# Side-chain changes in a minibinder against a Brevibacterium DUF3263 protein

The starting design is a helical minibinder of 73 residues, set against a DUF3263 domain-containing protein from Brevibacterium.

Target sequence: MNELSAHDRMILDLEKTEHTSAARDALCRHIELPLDKYTVVLEGIVDTDAAYSYAPDVVNRVRHLRAERFAFERRHGRWKSRAFQ

Starting binder sequence: SELSEEEREEKRELFLVLVNIVENRMKAYKIDDPEVDRLLKRFRKAVDKGDEEEVFEIYFKIMEIIAEKREQQ

All structures here are computed, and every statement about binding rests on a prediction of interface quality, with nothing measured.

The binder meets the target with helices 1 and 3. Along helix 1, E7 and E10 lie by target R29, E13 hydrogen-bonds to target T20, and L14 rests on target A23, A26 and L27. Binder L18, I21 and R25 continue across target M10, T17 and D13. From helix 3, E52, F56, Y59 and F60 cover target H30, M10, D13 and A6.

Each design alters the reference, meaning the best design so far. Changes always refer to binder residues.

## E52H

With E52H, in helix 3, predicted affinity falls sharply. The glutamate hydrogen-bonds to target H30 and packs against it, whereas the histidine design cannot be docked with confidence. A carboxylate may be a better partner for that imidazole than a second ring.

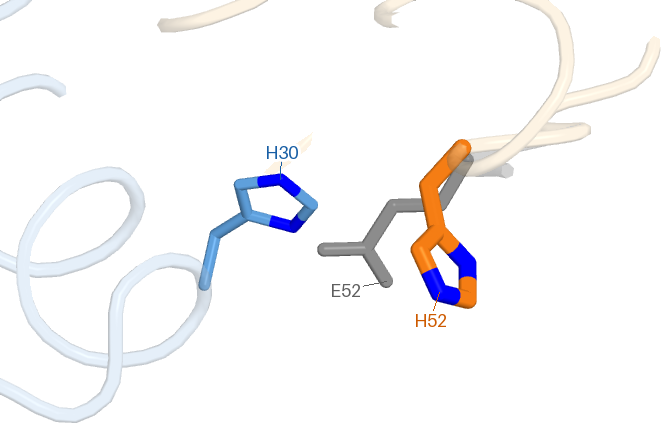
E52H beside target H30, with the old side chain in gray, the new one in orange and the target's residues in blue. Each close-up shows one of several predicted models, with close polar atoms joined by dashes; a bond that most other predictions lack is treated as absent in the text.

## E52I

E52I also ranks far worse than the starting design. No reliable binding mode emerges. Isoleucine could offer nonpolar packing, but it cannot hydrogen-bond to target H30, and its branched shape may fit poorly there.

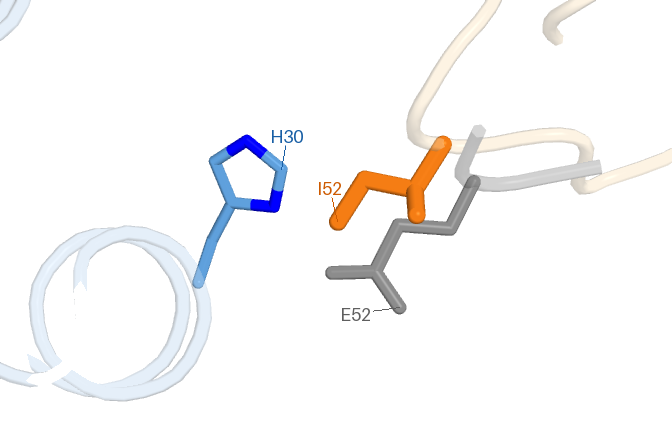
E52I with target H30.

## L18K

L18K, in helix 1, is predicted to diminish binding greatly. The leucine lies against target M10, and with lysine the binder's placement becomes uncertain. The likely cost is bringing a charge into a nonpolar contact.

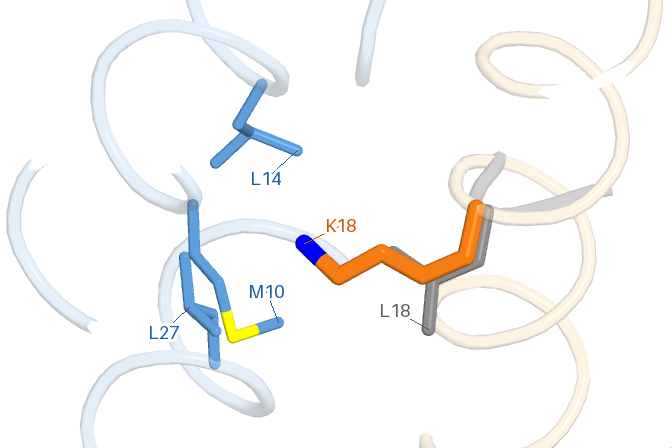
L18K laid onto the earlier design's pose, with target M10, L14 and L27.

## R25Y

Predicted affinity is higher with R25Y, further along helix 1. Arginine forms a salt bridge with target D13; tyrosine hydrogen-bonds to that aspartate and packs on both it and target K16. The ring plausibly adds contact surface while removing a positive charge near the lysine. Elsewhere, binder R70 gains a hydrogen bond to the backbone of target Y54, and binder Y59 loses its packing on target M10. This design becomes the reference.

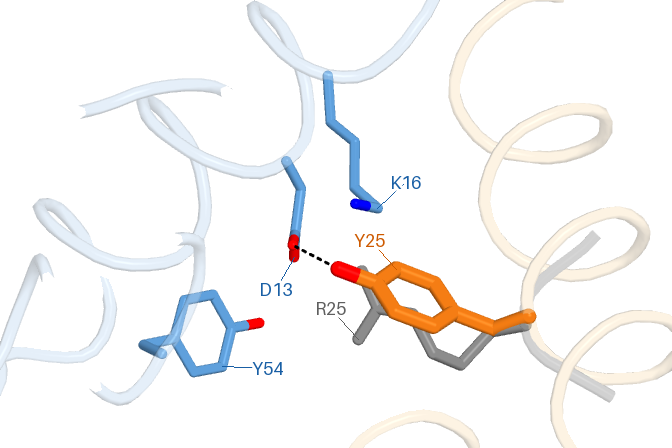
R25Y with target D13, K16 and Y54.

## I21R

I21R ranks far below the new reference. The isoleucine, in helix 1, packs on target D13 and T17. Arginine might in principle pair with the aspartate, yet the model finds no convincing complex, which suggests that this spot needs compact nonpolar packing.

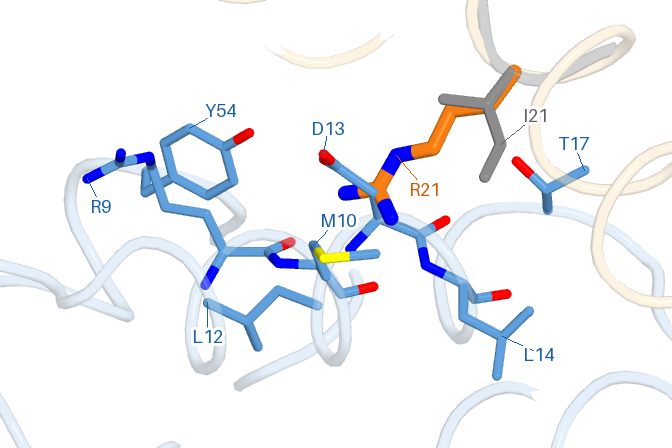
I21R laid onto the earlier design's pose, with target R9, M10, L12, D13, L14, T17 and Y54.

## E52H alongside Y25

On the reference carrying Y25, E52H again gives a much lower predicted affinity. The glutamate's hydrogen bond and packing with target H30 give way to an unresolved docking, so the tyrosine does not compensate.

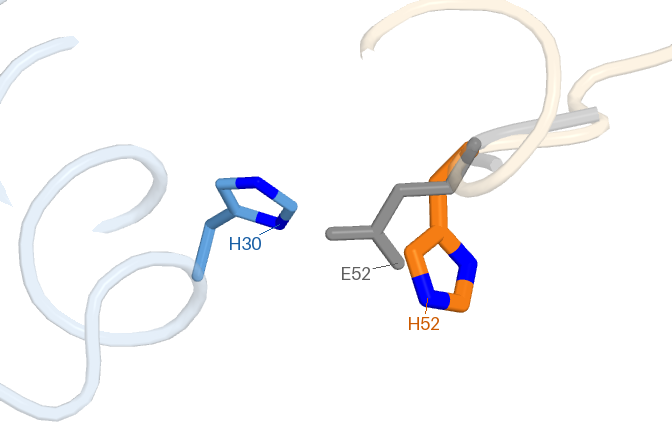
E52H and target H30.

## L14M

Predicted affinity drops steeply with L14M. This helix 1 leucine sits on a nonpolar patch of target A23, A26 and L27, and the methionine design has no dependable pose. Methionine is also hydrophobic, so the patch probably selects for shape as well.

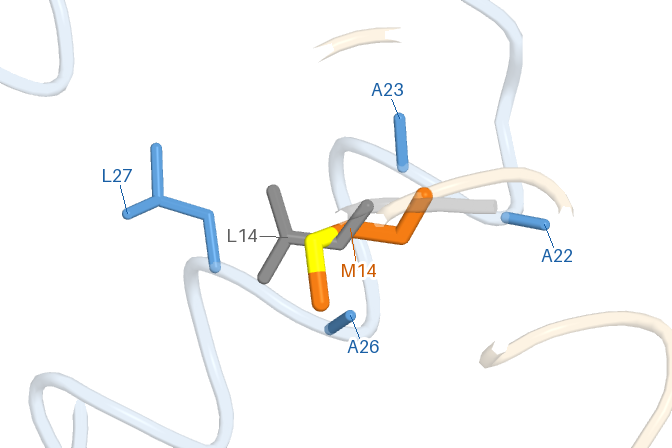
L14M with target A22, A23, A26 and L27.

## E7Y

E7Y, near the start of helix 1, is predicted to boost binding greatly. Both glutamate and tyrosine pack on target R29, so the contacts alone do not explain the gain. An aromatic ring may give the arginine a broader surface to lie on, perhaps with a cation–π attraction. Y7 joins Y25 in the reference.

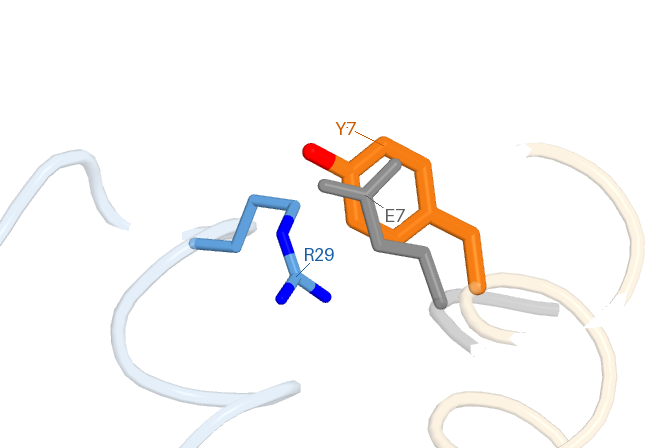
E7Y with target R29.

## F60E

With F60E, in helix 3, predicted affinity rises. The phenylalanine by now packs only on target M10, and the glutamate does the same. Binder Y59 regains its packing on M10, while binder E52 stops packing on target H30 but keeps its hydrogen bond. The smaller side chain may let helix 3 settle differently, though the cause is unclear. E60 is carried forward with Y7 and Y25.

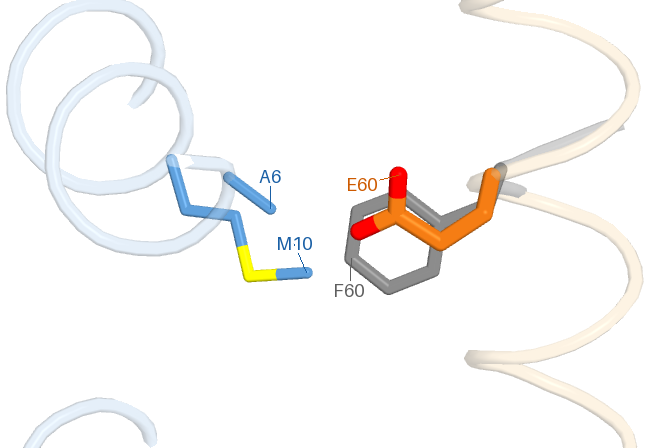
F60E with target A6 and M10.

## Y59R

Y59R ranks far worse than this reference. In helix 3, the tyrosine both packs on target M10 and hydrogen-bonds to target D13. With arginine the complex is no longer modelled confidently, so a positive charge near the aspartate appears to be no substitute for the ring and its hydroxyl.

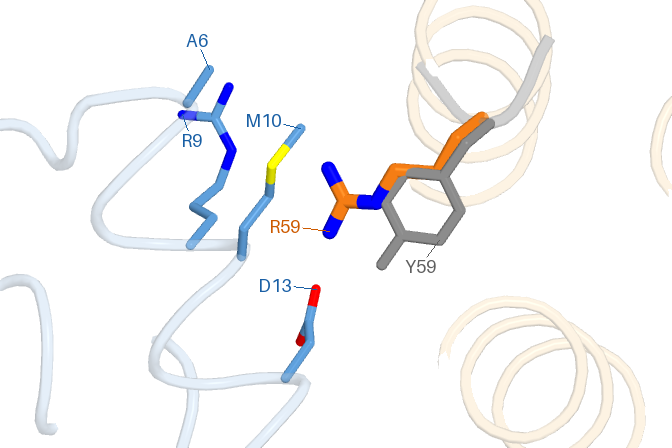
Y59R laid onto the earlier design's pose, with target A6, R9, M10 and D13.

## L14V

Predicted affinity is much lower with L14V, and the binder finds no well-defined position. Valine is shorter than leucine and branches next to the backbone, so it may fail to span target A23, A26 and L27. As with methionine, being nonpolar is not enough.

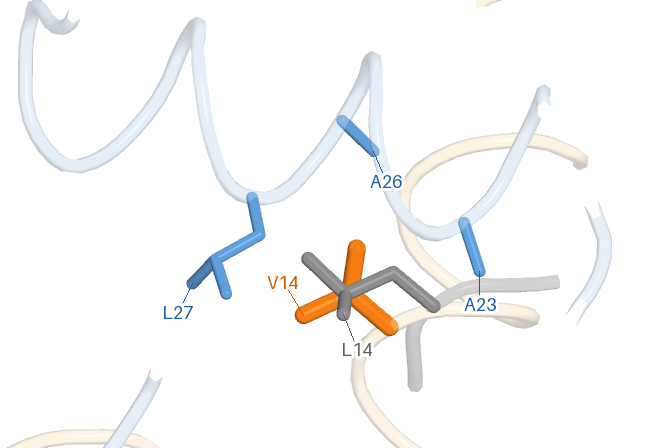
L14V with target A23, A26 and L27.

## I21G

I21G brings a large fall in predicted affinity, with no trustworthy docking. Glycine removes the side chain that rests on target D13 and T17 and may also loosen helix 1. Together with the arginine result, this points to a need for a medium-sized nonpolar residue.

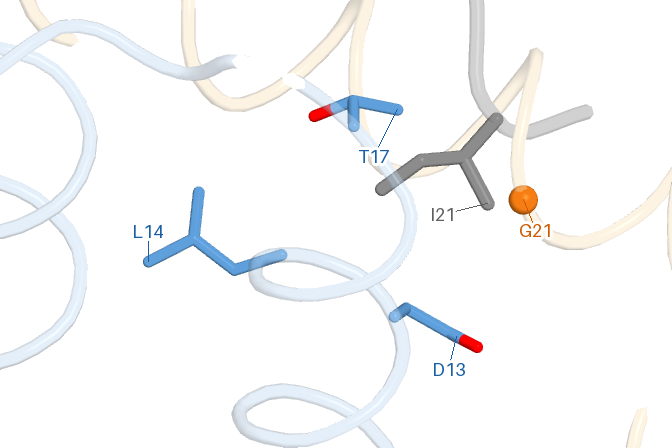
I21G with target D13, L14 and T17.

## Y59E

Y59E is predicted to diminish binding severely. The pose is too uncertain to assign new contacts. Glutamate lacks the ring that covers target M10 and would put a negative charge where the hydroxyl meets target D13, itself an acid.

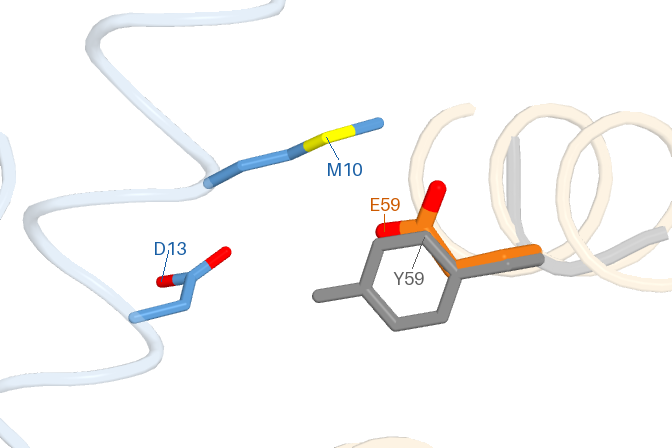
Y59E laid onto the earlier design's pose, with target M10 and D13.

## E52S

E52S ranks worse than the reference. The glutamate's hydrogen bond to target H30 disappears, and serine, probably too short to reach, makes no lasting contact with the target. The penalty is milder than those for histidine and isoleucine on earlier references, hinting that their bulk or shape adds to the cost of losing the carboxylate.

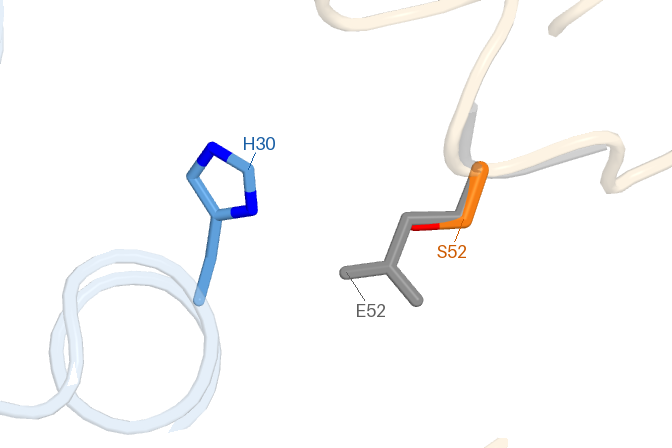
E52S with target H30.

## F56H

Predicted affinity falls a long way with F56H. This helix 3 phenylalanine packs on both target M10 and H30, while the histidine design yields no credible complex. A smaller, more polar ring presumably bridges the two less well.

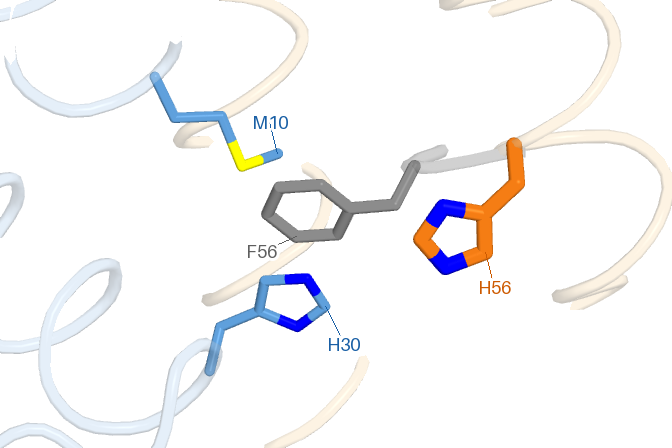
F56H with target M10 and H30.

## M26K

M26K leaves predicted affinity essentially unchanged. Neither methionine nor lysine at this helix 1 position keeps in contact with the target, which fits the result. Binder R70 loses the packing it has on target Y54 in the reference, at no evident cost. The change is not kept.

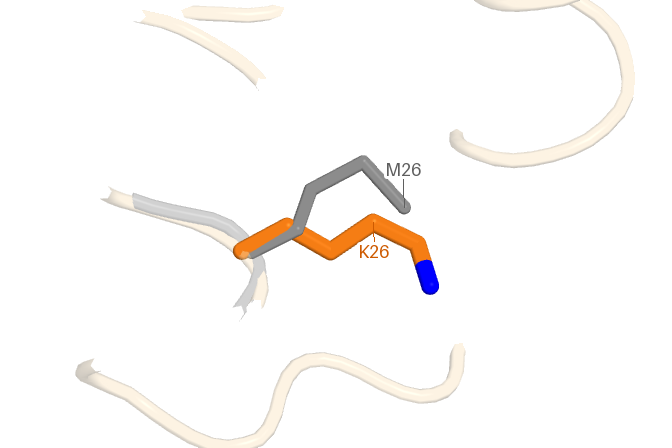
M26K, with no target residue close enough to be drawn.

## L14F

L14F ranks far worse, and its binding mode is left in doubt. The ring may be too large for the space over target A23, A26 and L27. Since methionine and valine fare similarly, the patch seems closely matched to leucine's size and branching.

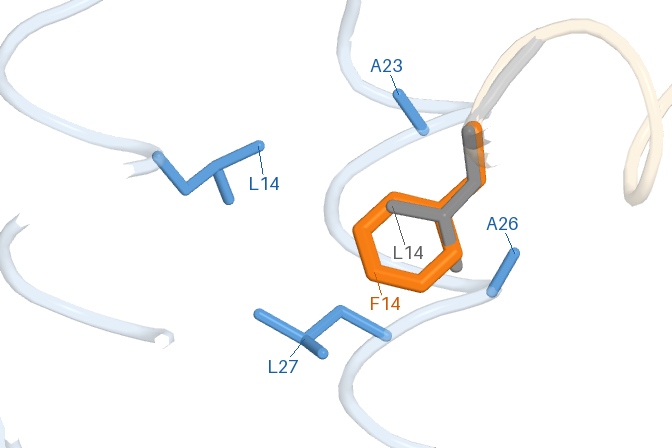
L14F laid onto the earlier design's pose, with target L14, A23, A26 and L27.

## Y59N

With Y59N, predicted affinity is far lower and no arrangement is modelled reliably. Asparagine can hydrogen-bond but is probably too short to cover target M10 and reach target D13. Like arginine and glutamate, it lacks tyrosine's pairing of a nonpolar ring with a polar tip.

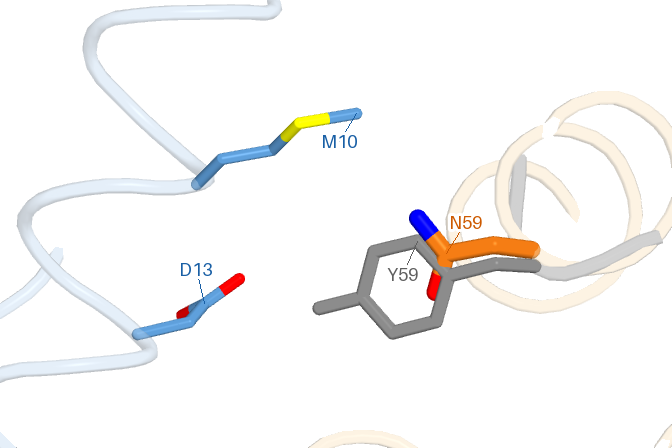
Y59N laid onto the earlier design's pose, with target M10 and D13.

## E10I

E10I, in helix 1, is predicted to diminish binding markedly. The glutamate packs on target A22 and forms a salt bridge with target R29, despite lying near the like charge of target D25. Isoleucine packs on target A22 and A26 but gives up the salt bridge, and binder R70 loses its packing on target Y54. The charge pair seems worth more than added nonpolar contact and relief from repulsion.

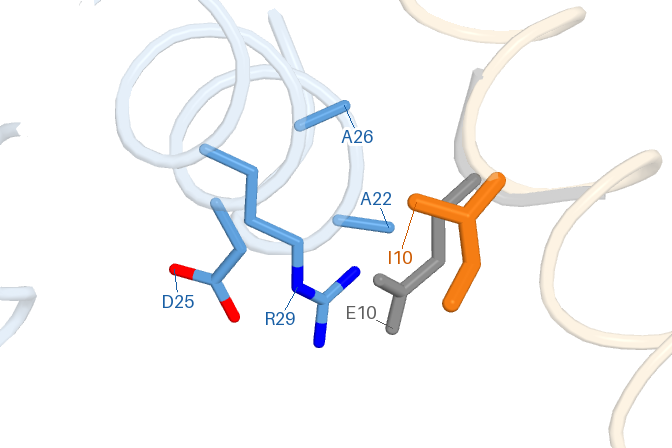
E10I with target A22, D25, A26 and R29.

## The final design

The best design overall carries R25Y, E7Y and F60E. It ranks far better than the start, and its interface is predicted with confidence.

Final binder sequence: SELSEEYREEKRELFLVLVNIVENYMKAYKIDDPEVDRLLKRFRKAVDKGDEEEVFEIYEKIMEIIAEKREQQ

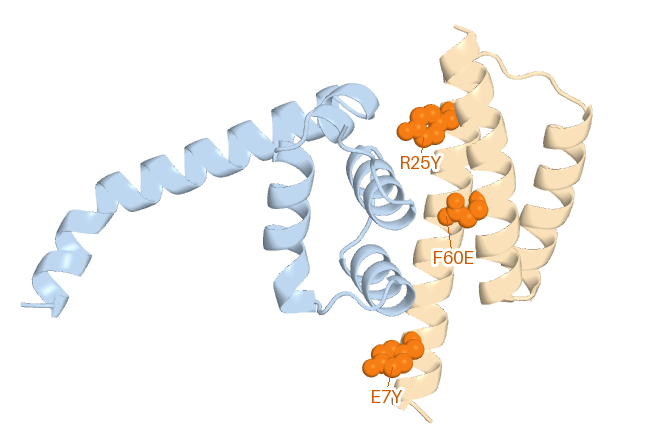
The whole final complex, with the target in pale blue, the binder in pale orange and the side chains that differ from the start as orange spheres.

## What this target wants from a binder

The predictions favor closely fitted nonpolar side chains at the center: binder L14 on target A23, A26 and L27, binder I21 on target D13 and T17, and binder F56 across target M10 and H30. Leucine is also preferred to lysine at binder position 18, although it makes no steady target contact in the final model.

Around this core, the predictions favor tyrosine at binder position 7 against target R29, at 25 against target D13 and K16, and at 59 between target M10 and D13. They favor glutamate at binder position 10 for the salt bridge with target R29, at 52 for the hydrogen bond to target H30, and at 60, for less clear reasons, beside target M10. Binder E13, V17 and R70 add contacts with target T20, T17 and H19, and Y54 respectively, but their contributions are untested.

The changes to avoid, as modelled, are reshaping binder L14, introducing charge at positions 18, 21 or 59, shrinking I21, F56 or Y59, and giving up the carboxylate of E10 or E52.